Researcher: The target is chorismate mutase from Nocardioides.
Target sequence: MILEHVVLPVIPGREDDFLAAFARARPIISSMPGFVDLTLQRGIERPHQFLMLVRWESLSDHVDGFRGSSEYLEWKALLHHFYDPFPEVVHFEVPAGAARAAASLDEVRAGIDALDTRIIELVAARQQYVERAGELKRGQDTGAVRAPGRVEDVIRKARAAAQRAGASPDVVEATYRAMIGAFIDLELGVQGG
Starting binder, the first reference: MEEFTKEDLKEMAELLEIARRGEITDEQEDRFVMLASRGLENGDPEAREYLNEFIKAMKELKQ

Modelled complex:
Amino acid sequence: MILEHVVLPVIPGREDDFLAAFARARPIISSMPGFVDLTLQRGIERPHQFLMLVRWESLSDHVDGFRGSSEYLEWKALLHHFYDPFPEVVHFEVPAGAARAAASLDEVRAGIDALDTRIIELVAARQQYVERAGELKRGQDTGAVRAPGRVEDVIRKARAAAQRAGASPDVVEATYRAMIGAFIDLELGVQGG
Amino acid sequence: MEEFTKEDLKEMAELLEIARRGEITDEQEDRFVMLASRGLENGDPEAREYLNEFIKAMKELKQ
Repeated sequence: MILEHVVLPVIPGREDDFLAAFARARPIISSMPGFVDLTLQRGIERPHQFLMLVRWESLSDHVDGFRGSSEYLEWKALLHHFYDPFPEVVHFEVPAGAARAAASLDEVRAGIDALDTRIIELVAARQQYVERAGELKRGQDTGAVRAPGRVEDVIRKARAAAQRAGASPDVVEATYRAMIGAFIDLELGVQGG
Repeated sequence: MEEFTKEDLKEMAELLEIARRGEITDEQEDRFVMLASRGLENGDPEAREYLNEFIKAMKELKQ
């Protein structure tokens, strides 16, 4: 797995047009063999610059596959005229798995701690939506918060997502049941308060 | 954004025929793509059709 990294210097004043064109172009690249995912972030200090990061299964999938494809012609027609100057693309290795490379329990623990920080940040983001849902349900029956059928829908989706991601569906289900239960209690508190 | 003209569309058609014959150069391909960009930004439906046909022709050449 490799990372394609490019800073896209969009002509000042054309950023909204670029973003609209990019939305149309995204299905092209996402359909290509070896494509994994793509993120596009706007610069803060330089708001006409955008960071594009693309993960590919191999360097050849990008430089020979996508760039050599007829589909690349539409990508170019949609996007390349927005750049000044034309950007430099570079590629980076993405480690196959830091967990498999860990040579000690201390390295394993450090890897888990780093992941726990990211998990906690996502839980905090989820909590903001749960609190908003509680506010919007004020004046309704508490059954609107408990929603047992919706809980089972969330669990079904979480198990399917776990399987696609290579995580244990049983581990993900147990985690989500505990998290949803705790968030229902939090949401009931916001609804009543 | 440059205006997309009837002469631009005519040039696209000529480059498409060169591509269909398997005779297109890298420079001509770049020219086609630039004209296609102009046509797409102007919302020209014939430019979109020519781009689709060009992609099809180029895919067949790579077979």
Every gain, loss or tie discussed here is a computational estimate, as are the structures; none of it is measured.

Researcher: The first step changes I to A at position 55 and K to R at position 62, both on the binder's helix 3. For binding to the target, is this variant an upgrade or a downgrade?

Modeller: A downgrade, by prediction, so the reference stays. I55 packs against the target's S70 and E74, while A55 keeps only S70. R62 still hydrogen-bonds to the backbone of the target's G68, as K62 does, and adds S69. The likely cost is the smaller side chain at 55, though the two edits aren't separated.

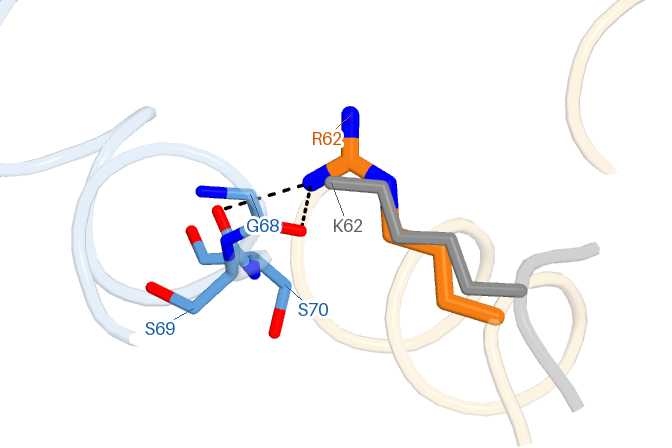
K to R at position 62, with the old side chain in gray, the new one in orange and the target's G68, S69 and S70 in blue. Here and below, any dashes link polar atoms that lie close in one sampled model; only those that persist from model to model count as bonds in the text.

Researcher: Next, from the same reference: E to P at position 29 on helix 2, with L to K at 51, F to Y at 54 and K to H at 62 on helix 3. How should it be ranked against the reference?

Modeller: Far below it, in the predictions. In the reference, E29 packs on the target's L73 and forms a salt bridge with its K76, F54 also packs on L73, and L51 makes only slight contact. The model finds no dependable placement for the variant, so its new contacts can't be read. Proline commonly disrupts a helix, which may be part of the trouble.

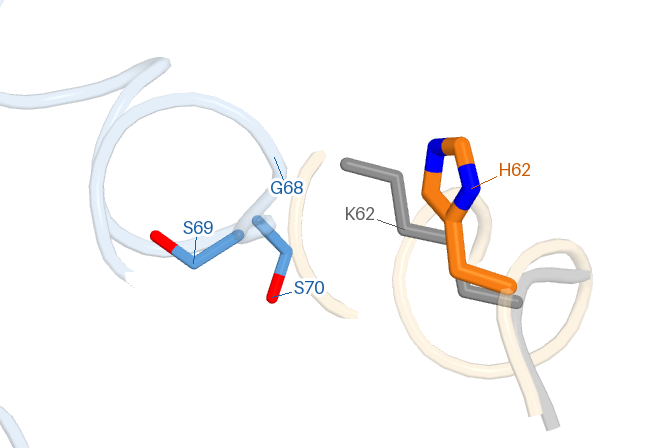
K to H at position 62, laid onto the earlier design's pose, near the target's G68, S69 and S70.

Researcher: Now E to D at position 41 on helix 2, with I to L at position 55. Is the interaction with the target likely to be reinforced?

Modeller: Yes, it is predicted to be reinforced, and both edits carry into the new reference. D41 keeps the salt bridge with the target's R14 and the packing on H81, but gives up E41's hydrogen bond to H81. L55 trades S70 for L73 and still touches E74. Nearby, V33 now reaches L73, L40 reaches A77, and D30 pairs with K76. More greasy contact around L73 is a plausible reason, but the pair shares the credit.

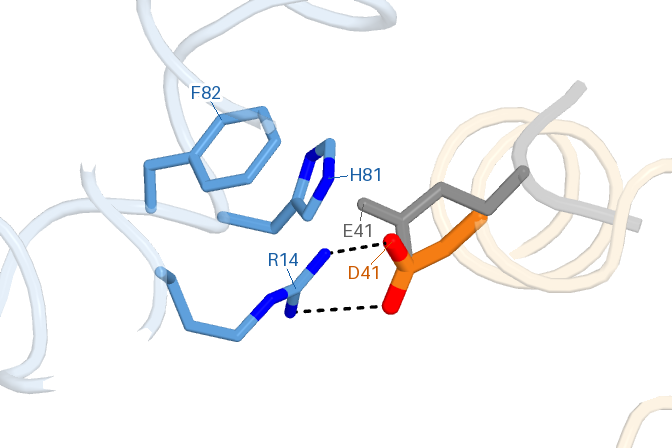
E to D at position 41, near the target's R14, H81 and F82.

Researcher: From that reference, I'm deciding whether to order a variant with D to S at 41, R to K at 48, K to A at 59 and K to L at 62. Does it bind the target better or worse?

Modeller: Worse, and by a wide margin in the predictions, so nothing carries forward. D41 and R48 hold salt bridges with the target's R14 and E74. K59 lies lightly against S70 and E71, and K62 packs on S69 and S70. The variant has no reliable modelled pose. S41 can't supply the charge that pairs with R14, which may contribute; K48 at least stays positive.

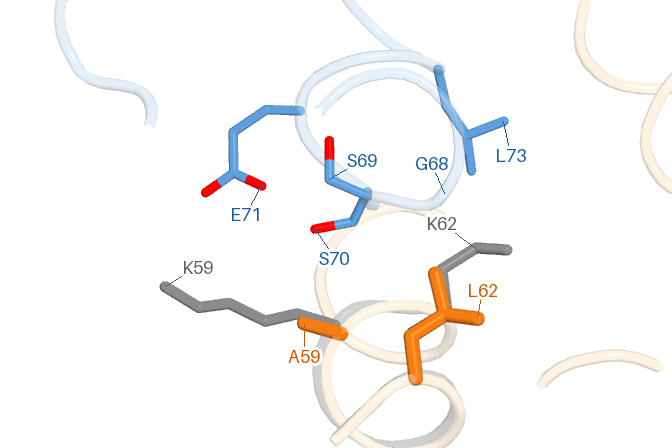
K to L at position 62 and K to A at position 59, near the target's G68, S69, S70, E71 and L73.

Researcher: A lighter step: S to A at position 37 on helix 2 and E to Q at position 49 on helix 3. Upgrade or downgrade?

Modeller: Neither; it is predicted to be a sideways move, and the reference stays. S37 hydrogen-bonds to the backbone of the target's A77 and packs on A77 and H81. A37 loses the hydrogen bond but keeps the packing. Position 49 has no steady contact either way. Apparently that hydrogen bond isn't worth much here, unless the edit at 49 masks its loss.

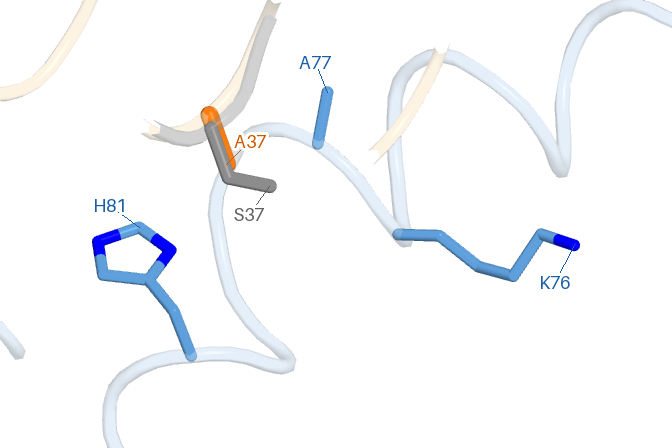
S to A at position 37, near the target's K76, A77 and H81.

Researcher: S to A at 37 returns, now with R to Q at 20 on helix 1, and N to D at 52 and E to K at 60 on helix 3. Where does this rank?

Modeller: Above the reference, by prediction, and all four edits carry forward. A37 again keeps its packing on the target's A77 and H81 without the hydrogen bond. Positions 20 and 60 have no steady contact before or after. D52 comes near the target's E74, a like charge, and D30 loses its salt bridge with K76. These contacts don't explain the gain, and no single edit can claim it.

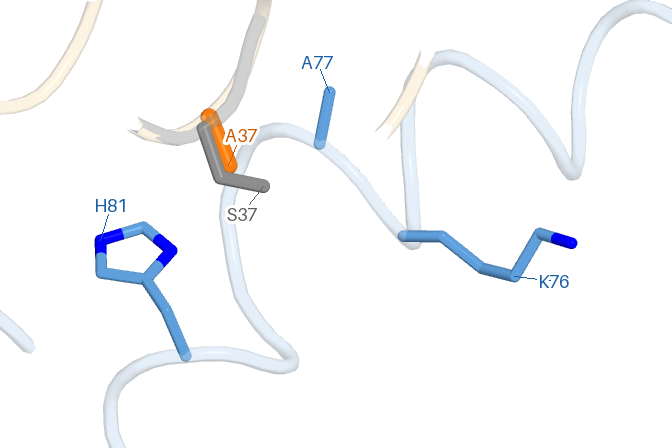
S to A at position 37, in the variant with three other edits, near the target's K76, A77 and H81.

Researcher: Against this new reference, M to T at position 1, in the loop at the start of the chain, and F to W at position 54. Is the interaction likely to be reinforced?

Modeller: No, it is predicted to be badly undermined, so both edits are dropped. In the reference, M1 only grazes the target's R14 and F54 only grazes L73. Tryptophan is bulkier than phenylalanine and may not fit, but the variant has no trustworthy pose and such light contacts don't explain so large a drop.

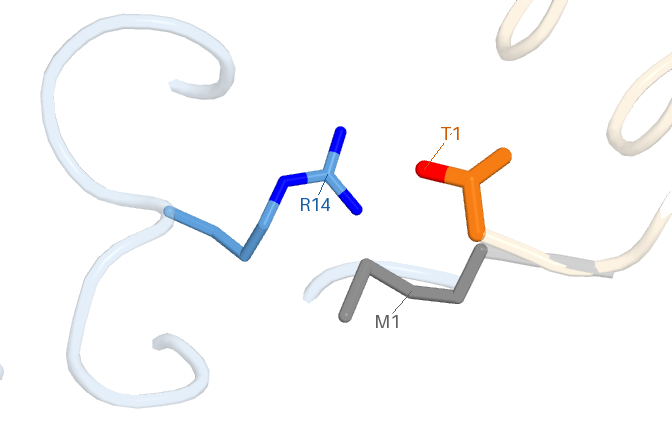
M to T at position 1, laid onto the earlier design's pose, near the target's R14.

Researcher: Next, V to H at 33, A to R at 36 and L to G at 40, all on helix 2, plus K to P at 62. Would it bind better or worse?

Modeller: Much worse, as modelled, and the reference stands. V33 packs on the target's L73, K76 and A77, and L40 on A77 and L78; A36 makes slight contact with A77. The new pose is too uncertain to read. Glycine and proline both tend to weaken helices, and glycine also removes leucine's greasy side chain, so either could hurt.

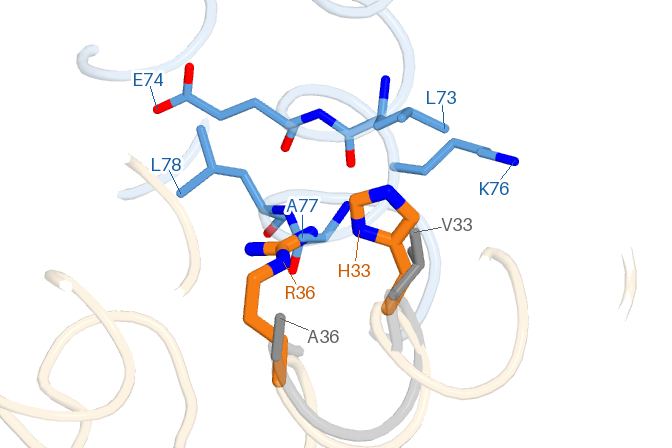
V to H at position 33 and A to R at position 36, laid onto the earlier design's pose, near the target's L73, E74, K76, A77 and L78.

Researcher: What about E to S at 29 with D back to E at 41? Upgrade or downgrade?

Modeller: A severe downgrade in the predictions, and neither edit is kept. E41 holds the same contacts as D41: the salt bridge with the target's R14 and the packing on H81. S29, though, hardly meets L73, where E29 packs, and L40 loses A77 and L78. D30 regains its salt bridge with K76, and K62 gains a hydrogen bond to the backbone of G68. Lost packing probably outweighs those polar gains.

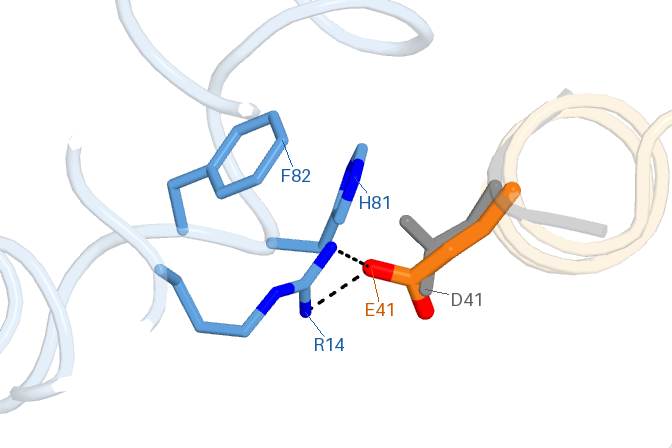
D to E at position 41, near the target's R14, H81 and F82.

Researcher: Then E to K at position 3, in the loop at the start of the chain, and N to Q at position 42 on helix 2. How does it rank?

Modeller: Above the reference, by prediction, so both edits join the design. Neither position has a steady target contact before or after. The one listed change is that D52 no longer sits close to the target's E74. Easing that repulsion might help, but the contacts offer no firm explanation.

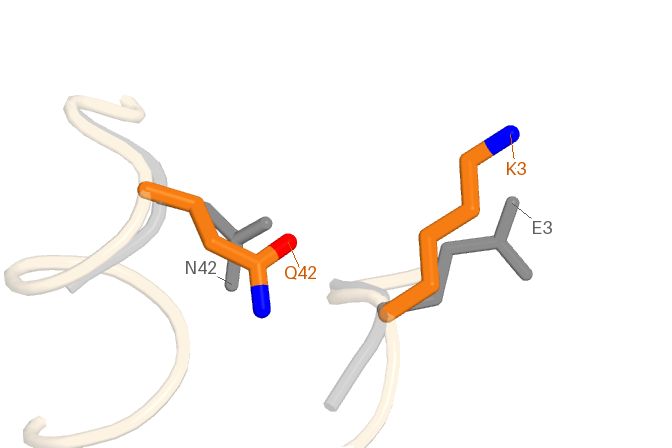
E to K at position 3 and N to Q at position 42, with no target residue close enough to be drawn.

Researcher: From here, E to F at 29 and K to R at 62. Is the interaction likely to be reinforced?

Modeller: No, the prediction is that it is heavily undermined, and the reference is unchanged. E29 packs on the target's L73, and K62 on S69 and S70. With no settled pose, the replacements' contacts are unknown. Phenylalanine is large and may not fit the space E29 uses, but the edits can't be separated.

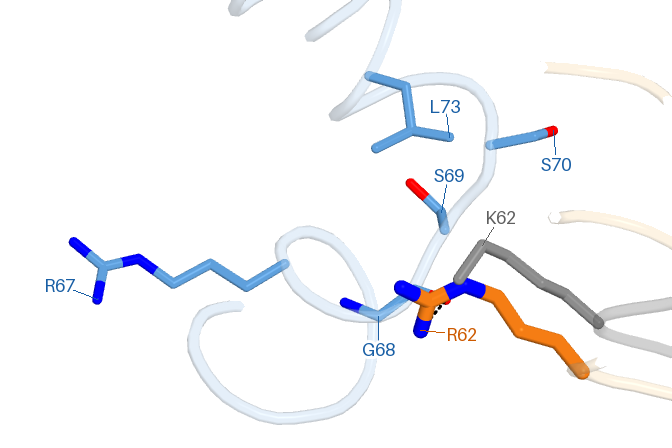
K to R at position 62, near the target's R67, G68, S69, S70 and L73.

Researcher: Four on helix 3: R to K at 48, M to H at 58, K to V at 59 and K to D at 62. Better or worse than the reference?

Modeller: Far worse, the model expects, so none is adopted. R48 and K59 form salt bridges with the target's E74 and E71, M58 packs on L73, and K62 packs on S69 and S70. The variant's own contacts can't be read with confidence. V59 carries no charge to answer E71, a likely part of the loss.

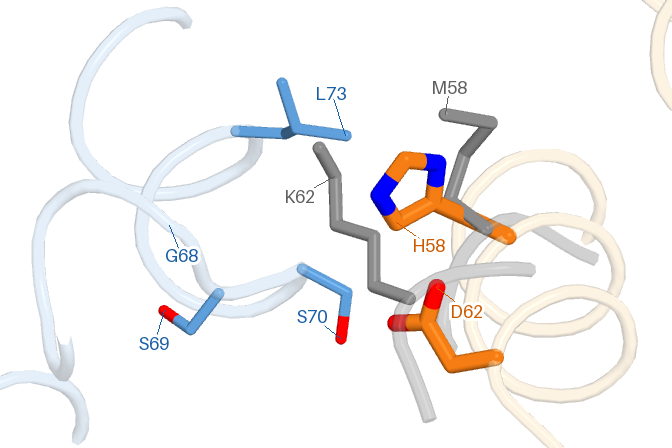
M to H at position 58 and K to D at position 62, near the target's G68, S69, S70 and L73.

Researcher: Just two now: L to Q at 40 and R to Y at 48. Upgrade or downgrade?

Modeller: A steep downgrade, by prediction, and the reference holds. L40 packs on the target's L78, whereas Q40 only brushes A77. R48's salt bridge with E74 disappears, and Y48 merely brushes R24. A greasy contact and a charge pair both go, which together plausibly account for the drop.

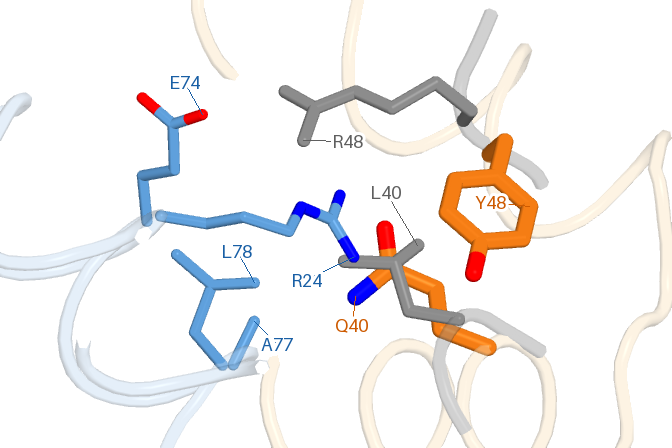
L to Q at position 40 and R to Y at position 48, near the target's R24, E74, A77 and L78.

Researcher: Next, D to Q at 30 and V to I at 33 on helix 2, with L to M at 55 and K to D at 59 on helix 3. Where does it rank?

Modeller: Far below the reference, in the predictions, so the design stays as it was. I33 keeps all of V33's contacts, with the target's L73, K76 and A77. M55 swaps L73 for S70, and Q30 loses a faint touch on K76. D59 gives up the salt bridge with E71 for a hydrogen bond to S70. E29 gains a salt bridge with K76, and L51 and F54 gain packing, yet the result is still poor. A negative charge near E71 is a likely culprit.

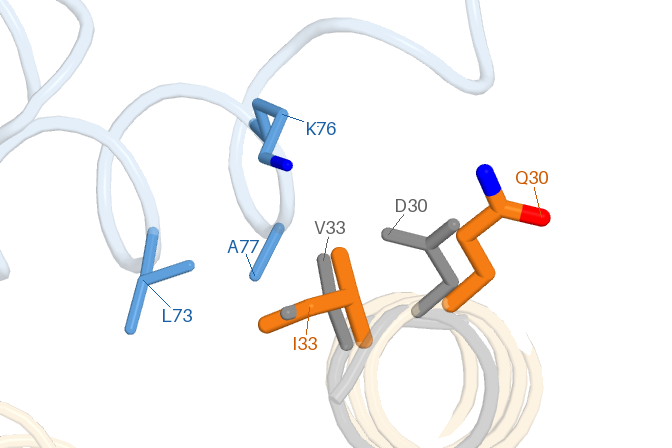
V to I at position 33 and D to Q at position 30, near the target's L73, K76 and A77.

Researcher: And L to E at 40, D to E at 41, K to P at 59 and K to E at 62? Is the interaction likely to be reinforced?

Modeller: No, it is likely to be strongly undermined, according to the model, and nothing is kept. The reference has L40 on the target's L78, D41 paired with R14, K59 paired with E71, and K62 on S69 and S70. The variant has no dependable pose. Proline at 59 can neither pair with E71 nor sit easily within a helix, which may matter most.

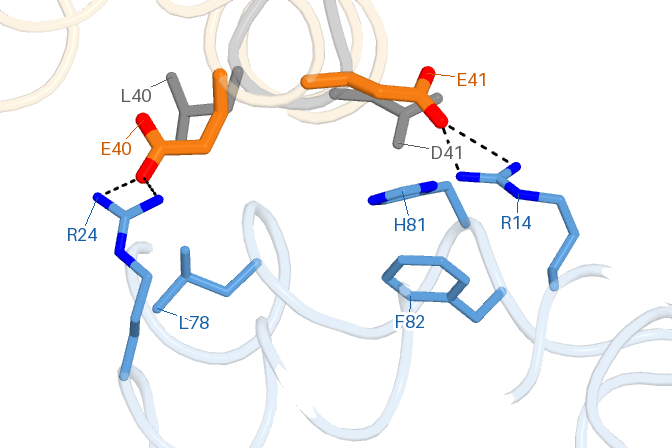
D to E at position 41 and L to E at position 40, near the target's R14, R24, L78, H81 and F82.

Researcher: Should I order M to T at 1 with E to I at 29? Better or worse?

Modeller: Worse, by prediction, though not drastically; the reference remains. I29 still packs on the target's L73, as E29 does. M1 packs on H81, while T1 only skims R14, and D52 again lies near the like-charged E74. The shorter, more polar side chain at position 1 may explain the loss, but the edits came together.

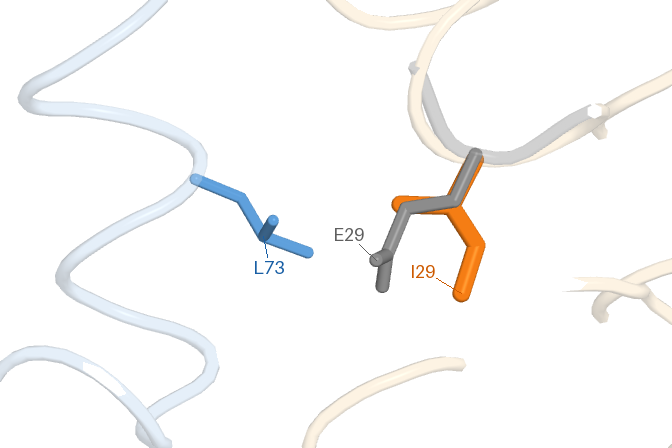
E to I at position 29, near the target's L73.

Researcher: L to E at 40 again, this time with L to F at 55. Upgrade or downgrade?

Modeller: A large downgrade, as predicted, so both leucines stay. L40 packs on the target's L78, and L55 on L73 and E74. The variant's pose is unresolved. Putting a charge where leucine meets leucine is a reasonable suspect; the effect of F55 can't be isolated.

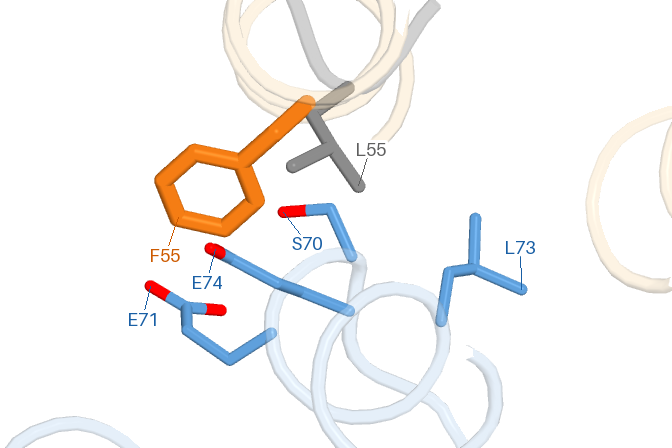
L to F at position 55, near the target's S70, E71, L73 and E74.

Researcher: And A to Q at 37 with K to Q at 59. How should that be ranked?

Modeller: Far below the reference, by prediction, and neither edit is taken. A37 packs on the target's A77 and H81, and K59 forms a salt bridge with E71. No reliable pose shows what replaces them. Glutamine has no charge to pair with E71, and it is bulkier than alanine at 37; either could contribute.

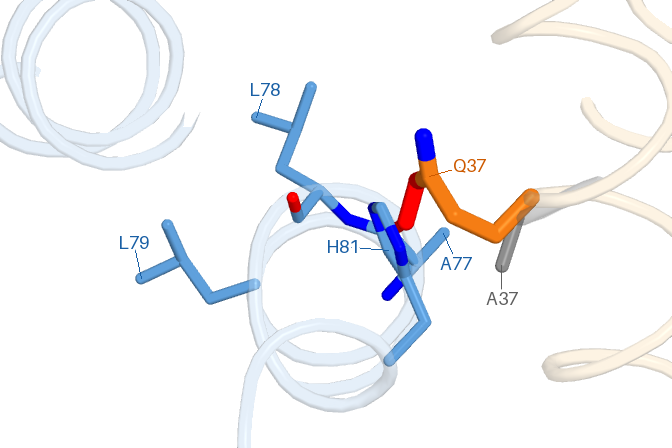
A to Q at position 37, near the target's A77, L78, L79 and H81.

Researcher: Which design is best overall, and what does it carry?

Modeller: The reference set by the step with K3 and Q42. It is predicted to bind far better than the start, and it carries K3, Q20, A37, D41, Q42, D52, L55 and K60.
Best design: MEKFTKEDLKEMAELLEIAQRGEITDEQEDRFVMLAARGLDQGDPEAREYLDEFLKAMKKLKQ

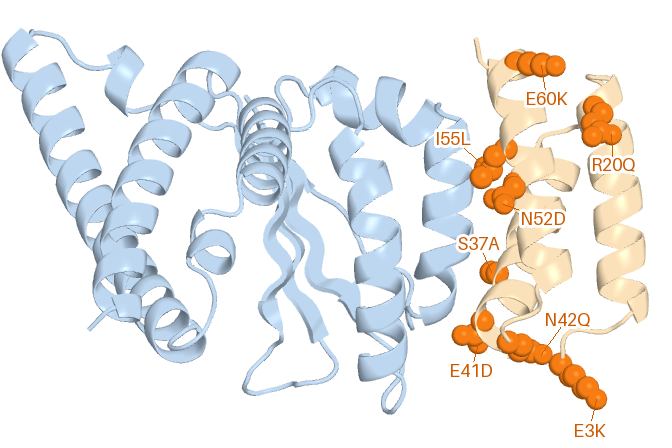
The whole final complex, with the target in pale blue, the binder in pale orange and the side chains that differ from the start as orange spheres.

Researcher: So what does this target want from a binder?

Modeller: The predictions favor a greasy strip flanked by matched charges. On helix 2, keep leucine at 40 for the target's L78: G, Q and E there all sit in steps that fall far behind. Keep V33 over L73, K76 and A77; isoleucine holds the same contacts, so its merit is open. Position 37 favors something small. Alanine serves well even without serine's hydrogen bond, while glutamine appears only in a losing step. E29 is worth keeping for its packing on L73, since P, S, F and I all come with losses.

On helix 3, leucine at 55 is favored for L73 and E74, with A, M and F all in losing steps. M58 also covers L73, and its one replacement, histidine, loses in company.

For charge, the target's R14 calls for an acid at 41. Aspartate is in the best design, but glutamate makes the same salt bridge, so the preference between them is unsettled. E74 and E71 call for positive partners, R48 and K59. Lysine at 48 appears only in crowded losing steps, so it isn't ruled out. Every replacement tried at 59 loses the positive charge and falls far behind. K62, beside S69 and S70, is best left alone, though no step tests it by itself.

Avoid proline or glycine within these helices, negative charge facing E71 or E74, and polar or charged side chains in place of the leucines. Some predicted gains come with edits that touch nothing on the target, so the contacts don't tell the whole story. Most edits were also tried in groups, so these are leanings rather than rules.